Q: The target is a winged helix-turn-helix transcriptional regulator from Eubacteriales: MDAARATVKKAGENVFLSQMEYRLLLMFMRNQGKVFTREEILSIVWEDSSQFLHRNTLTVYIKRLRQKLEDNPNEPEILKTIRETGYYIDR

The starting design is a 63-residue minibinder: SEEELEELIEDERDELMALIQLTALLRYHIKRGSSEDRVRGIIYDIVEISKDFIRVVRRRRAQ

Co-folded model of the target and the binder:
């Protein structure tokens, strides 16, 4: 499998994720029910590289991930936000 | 509406900042000699986010 993209299934269809989008999703899927702060997510997914990233970049990745995973990205049911706290997957 | 405009401005700002930050990240990985796959993944994201940025800017200016 090419490390630059990964494939996941949504309603029987293949959806391609970038490497970083996949790592982000994998983190949430392995820790369902846990609310991650933005700083935690940056540190876990981007590790030492997180020093170059801010919440703006994470916001963009979350938006893109929702566009690929949610039926309605404006009313997310999989990847949820807790205002002023962070993000989680509840399952 | 004013709320819609503010959301578009915030989206434009967020995407621009992401591009700036990813460019710095790209430079870091090139300097440390990271794998071709790692570098290519960052470039891919920069390209994709750039496309989204163009759409956000056009929507904002078109109202």
């Amino acid at each position: 499998m090419d490390a630059a993209r990964a494939t996941v299934k949504k309603a029987g269809e293949n959806v391609f994720l970038s490497q970083m989008e996949y790592r982000l999703l994998l983190m949430f899927m392995r820790n369902q029910g846990k609310v991650f702060t933005r700083e935690e997510i940056l540190s876990i997914v981007w590790e030492d590289s997180s020093q170059f990233l801010h919440r703006n970049t994470l916001t963009v990745y979350i938006k893109r991930l929702r566009q690929k995973l949610e039926d309605n990205p404006n009313e997310p049911e999989i990847l949820k936000t807790i205002r002023e706290t962070g993000y989680y997957i509840d399952r | 509406s004013e709320e819609e405009l503010e959301e578009l401005i915030e989206d434009e700002r967020d995407e621009l900042m992401a591009l700036i930050q990813l460019t710095a990240l790209l430079r870091y990985h090139i300097k440390r000699g990271s794998s071709e796959d790692r570098v290519r993944g960052i470039i891919y994201d920069i390209v994709e986010i750039s496309k989204d940025f163009i759409r956000v800017v056009r929507r904002r200016r078109a109202q």

Where do they meet?

A: Two binder helices lie against a mostly helical site. Helix 1 runs along target S49, F52, L53, H54, N56, T57, V60 and K63, while helix 2 reaches target S18, V60, Y61 and R64. All the structures and binding effects here are computed, and none is measured.

Q: What do the binder edits L25→F in helix 1 and D45→N in helix 2 do?

A: They are predicted to impair binding severely. L25 originally rests against target S49, and D45 hydrogen-bonds to target S18 and Y61. Added bulk or lost charge could be responsible, but the variant cannot be placed reliably. The start remains the working design.

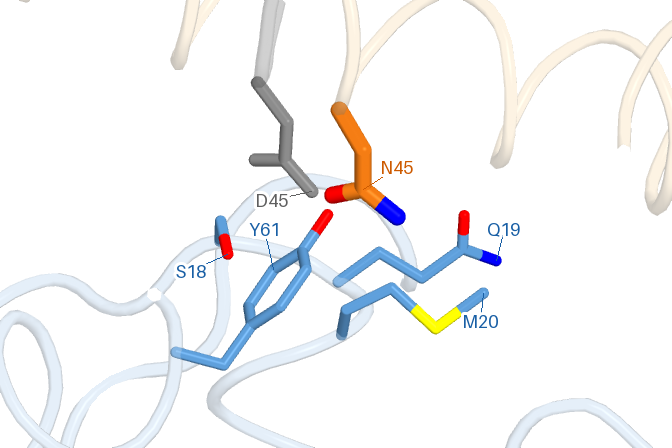
D45→N beside target S18 and Y61, with the old side chain gray, the new one orange and target residues blue. Throughout, dashed lines are the polar contacts of just the one model drawn; the text follows the consensus of the predictions, so the two can differ.

Q: And L25→I with Y28→M, both in helix 1?

A: That ranks worse. Originally L25 touches target S49 and Y28 touches target F52. Each replacement touches both, and I25 also reaches target L53, although binder M17 leaves target N56. Broader contact need not mean a better fit.

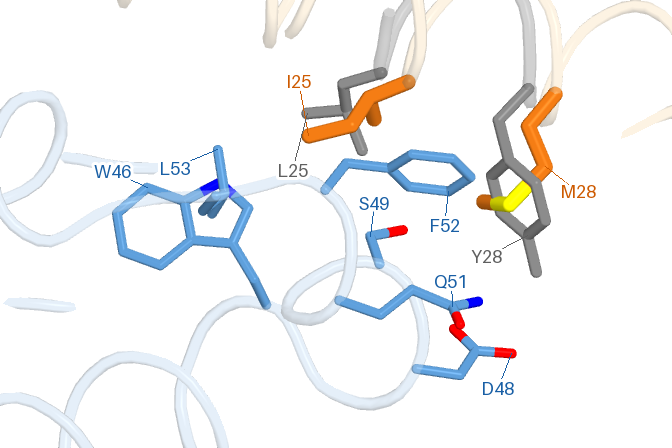
L25→I and Y28→M near target S49, F52 and L53.

Q: What about E15→R in helix 1 with R40→A in helix 2?

A: The prediction is essentially unchanged, so neither is kept. The salt bridge from E15 to target K63 gives way to a glancing contact with target V60, suggesting that this bridge is dispensable. Position 40 has no lasting target contact either way.

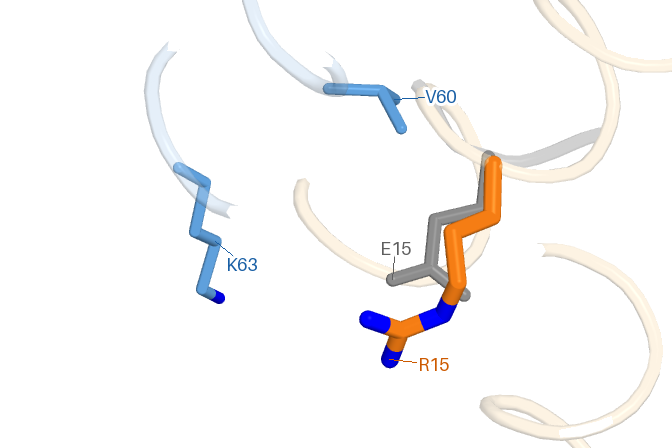
E15→R beside target V60 and K63.

Q: How does L22→A in helix 1 fare with I49→F in helix 2?

A: It comes out far behind in the prediction, with no dependable bound arrangement. Beforehand, L22 grazes target Y61 and I49 sits against target V60. Alanine may leave a hollow, or phenylalanine may crowd this nonpolar patch.

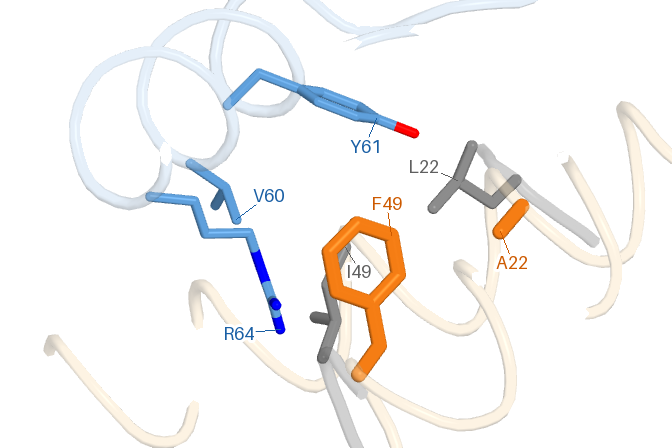
I49→F and L22→A near target V60, Y61 and R64.

Q: Suppose M17→F in helix 1 comes with D45→R?

A: The modelled interaction gets much weaker, and the binder's placement becomes uncertain. M17 normally lies against target N56. Arginine at 45 is long and positive, probably a poor substitute for a short acid accepting hydrogen bonds from target S18 and Y61, though its effect is not isolated.

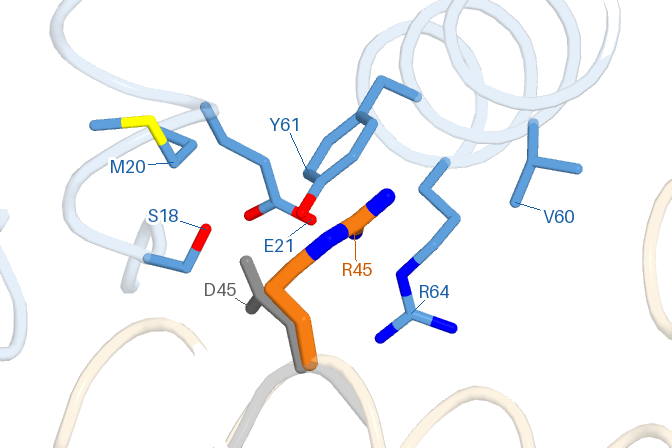
D45→R laid onto the earlier design's pose, near target S18, Y61 and R64.

Q: What happens with A24→K in helix 1 and D37→E in helix 2?

A: This step is predicted to improve binding, and both edits enter the working design. A24 only brushes target F52, whereas lysine's long hydrocarbon stem can lie against it. E37 trades a faint contact with target A3 for a hydrogen bond to target Q19, and binder Q21 gains one to target N56. Extra reach plausibly helps at either edited position.

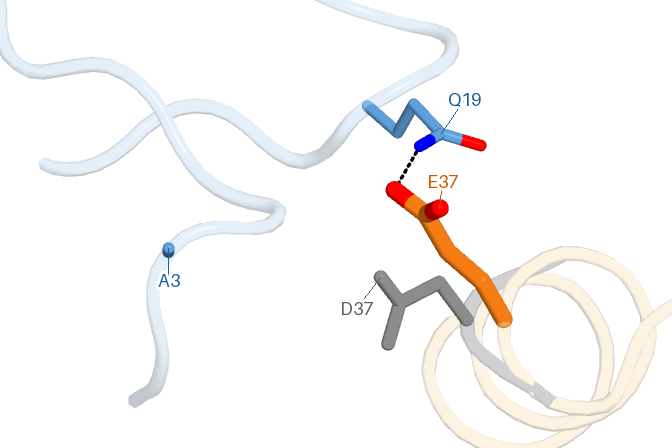
D37→E beside target A3 and Q19.

Q: And D11→S with D14→Y, in helix 1?

A: The pair ranks far worse. Serine cannot keep D11's salt bridge to target K63, and tyrosine replaces D14's hydrogen bond to target N56 with packing against target N56 and T59. Binder Q21 also loses its bond to target N56, and binder D52 its bridge to target R64. The new packing apparently cannot repay these polar losses.

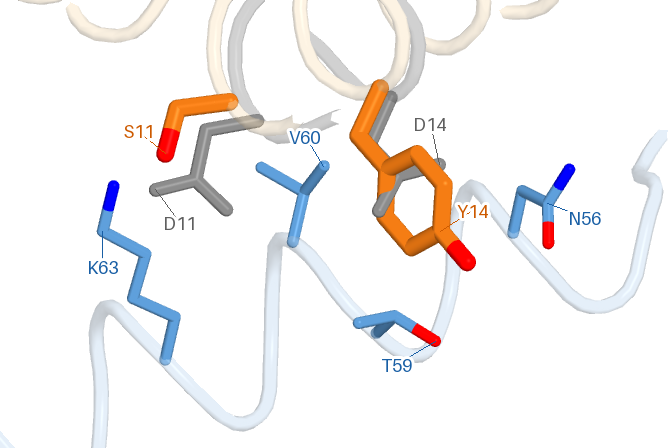
D14→Y and D11→S near target N56, T59 and K63.

Q: What comes of A18→V in helix 1 and E48→Y in helix 2?

A: Predicted binding falls sharply, leaving no trustworthy structure of the complex. A18 nestles against target T57 and V60, where branched valine may not fit. Tyrosine also removes the charge that pairs E48 with target R64.

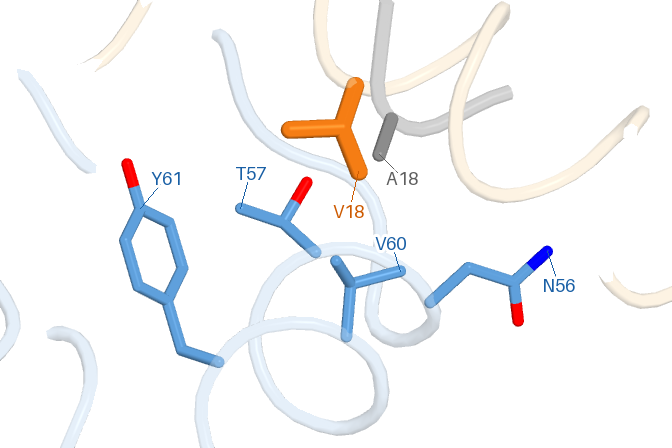
A18→V beside target T57 and V60.

Q: How about M17→F with Y44→E in helix 2?

A: That comes out behind in the prediction. F17 keeps methionine's contact with target N56, but E44 gives up tyrosine's packing against target M1, R5 and S18, so the ring may be useful. Binder Q21's bond to target N56 and binder E48's bridge to target R64 also disappear.

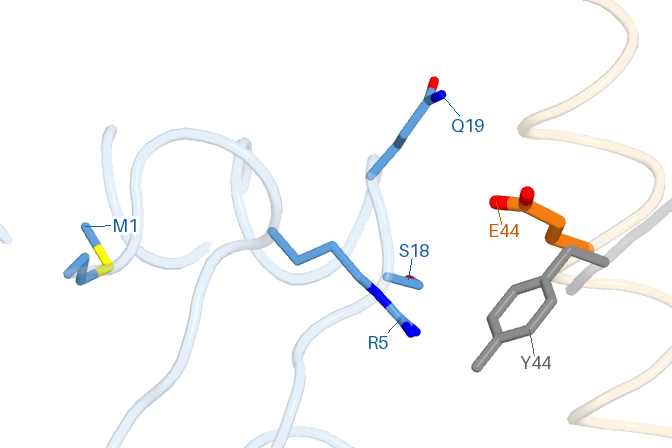
Y44→E near target M1, R5 and S18.

Q: And the neighbouring edits M17→S and A18→H?

A: They rank much worse, and no reliable binding geometry emerges. Serine shortens the side chain that meets target N56, while histidine puts a ring where only a methyl faces target T57 and V60. Crowding at 18 would fit the valine result too.

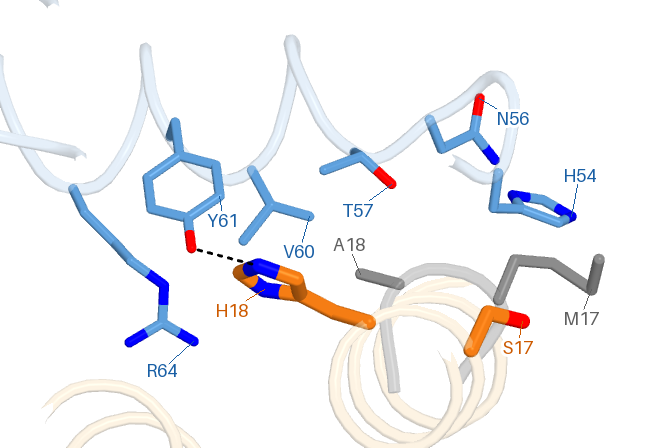
A18→H and M17→S near target N56, T57 and V60.

Q: What do R40→G and E48→Q do in helix 2?

A: The modelled interaction gets stronger, so the working design takes both. Position 40 still has no stable target partner, and Q48 only skims target R64, giving up the salt bridge. Binder L22 gains contact with target T57, but the contacts do not clearly explain the improvement.

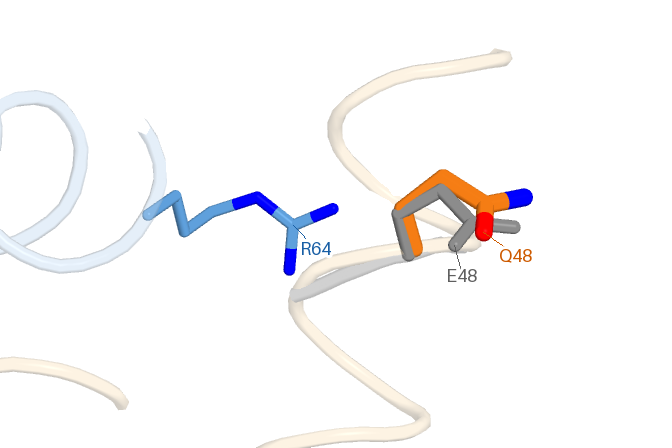
E48→Q beside target R64.

Q: What about E15→Y with D52→E in helix 2?

A: They are predicted to impair binding greatly, and the new contacts are too uncertain to read. In the working design, E15 leans on target V60 and D52 forms a salt bridge with target R64. The ring may be too bulky, or the longer acid may misplace its charge.

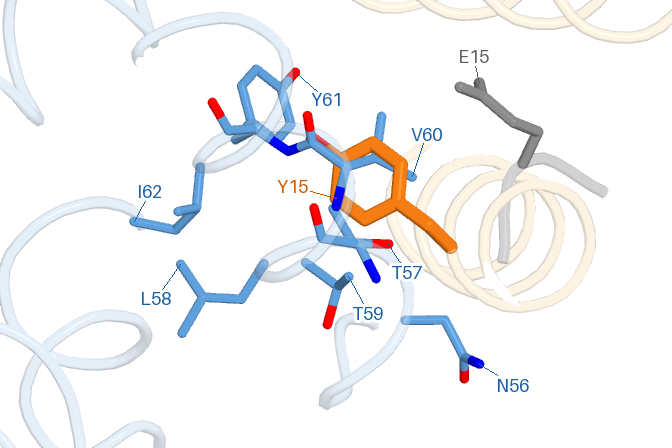
E15→Y laid onto the earlier design's pose, near target N56, T59 and V60.

Q: And if D52→E is paired with L25→A?

A: It again ranks far worse. L25 now contacts target S49, F52 and L53, of which alanine keeps only F52. E52 loses the bridge to target R64 despite keeping its charge, and binder D11 loses its bridge to target K63. A new one between binder R38 and target E47 apparently does not compensate.

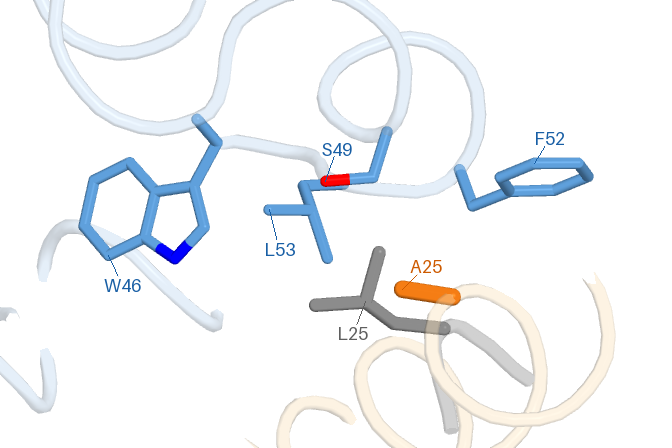
L25→A near target S49, F52 and L53.

Q: How do Y44→K and D45→E fare together?

A: The modelled interaction is much weaker. K44 loses tyrosine's contact with target S18. E45 keeps the bonds to target S18 and Y61 and adds others to the backbone of target Q19 and M20. Yet binder L22 and K24 lose their packing against target T57 and F52 respectively, so a local gain may come at the expense of helix 1.

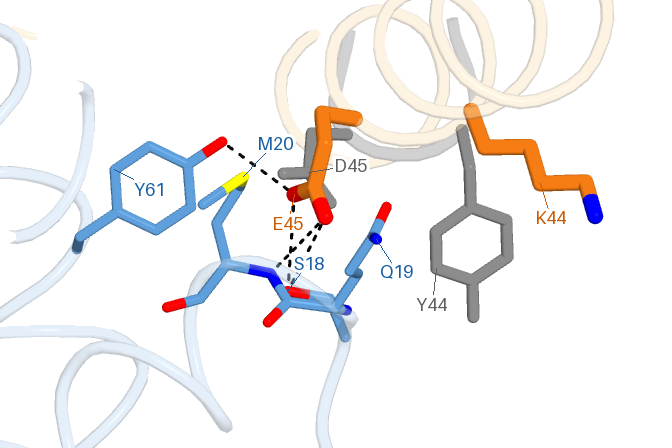
D45→E and Y44→K beside target S18, Q19, M20 and Y61.

Q: What follows from E2→R in helix 1 and Q48→E?

A: This step lands far behind in the prediction. Position 2 makes no persistent target contact in either form, and residue 48 merely grazes target R64 both before and after. The contacts leave this result unexplained.

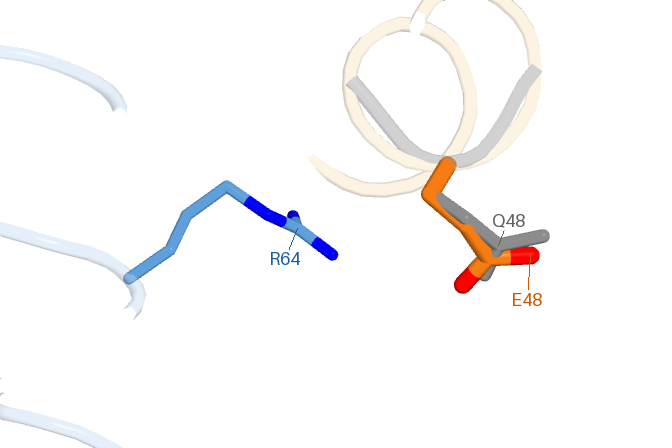
Q48→E beside target R64.

Q: And A18→D with Y28→F?

A: That ranks far worse, with no convincing placement on the target. Phenylalanine drops the hydroxyl from a ring that lies against target S49 and F52. Aspartate brings bulk and charge to the close contact with target T57 and V60, making it the likelier cause, though neither edit is tested alone.

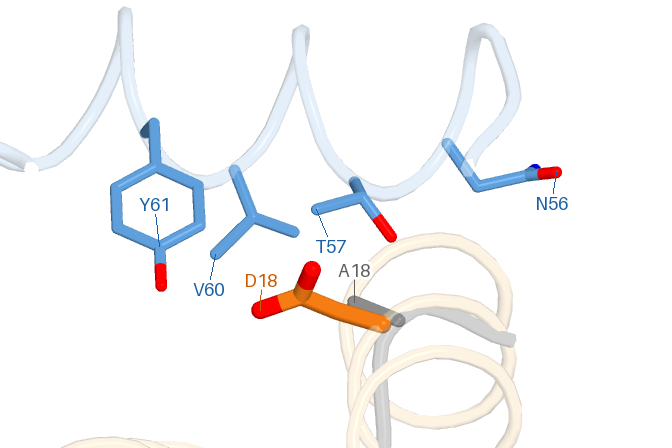
A18→D laid onto the earlier design's pose, near target T57 and V60.

Q: What about K31→E in helix 1 with R38→F in helix 2?

A: They come out ahead in the prediction, and both are kept. R38 hydrogen-bonds to target S49 but sits near the similarly positive target R23. F38 instead lies against target M20, plausibly exchanging repulsion for nonpolar contact. Position 31 stays without a firm target contact, while binder E15 and L25 lose their packing against target V60 and F52 respectively.

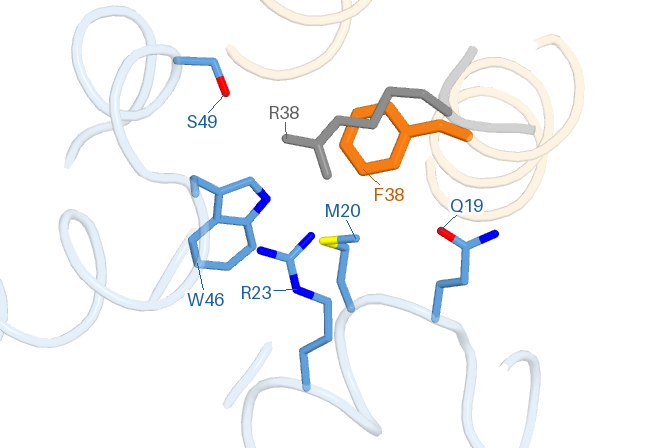
R38→F near target M20, R23 and S49.

Q: Which design is best overall?

A: The one carrying A24→K, K31→E, D37→E, R38→F, R40→G and E48→Q, which ranks far better than the start and has a confidently predicted interface: SEEELEELIEDERDELMALIQLTKLLRYHIERGSSEEFVGGIIYDIVQISKDFIRVVRRRRAQ

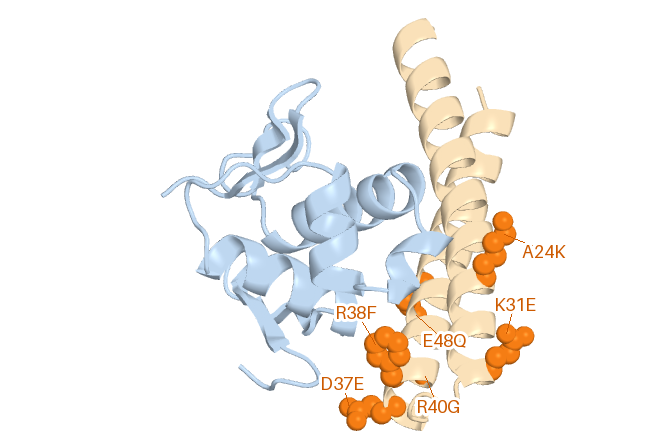
The final complex, with the target pale blue, the binder pale orange and side chains that differ from the start as orange spheres.

Q: So what does this target want from a binder?

A: Since the edits come in pairs, single-position preferences are inferences. On helix 1, the predictions favor a small A18 against target T57 and V60, with leucines at 22 and 25 for packing, and K24 and Y28 against target F52. Polar groups complete that face: D11 pairs with target K63, D14 bonds to target N56, Q21 to target H54, N56 and T57, and H29 to target S49.

On helix 2, they favor nonpolar F38 by target M20, aromatic Y44 by target R5 and S18, and I49 by target V60. Short acids suit position 45, facing target S18 and Y61, and position 52, facing target R64, while 48 can be neutral.

The predictions argue against enlarging 18 or 49, trimming the leucines, removing the ring at 44, replacing the aspartates at 11, 14, 45 and 52, or placing positive charge beside target R23.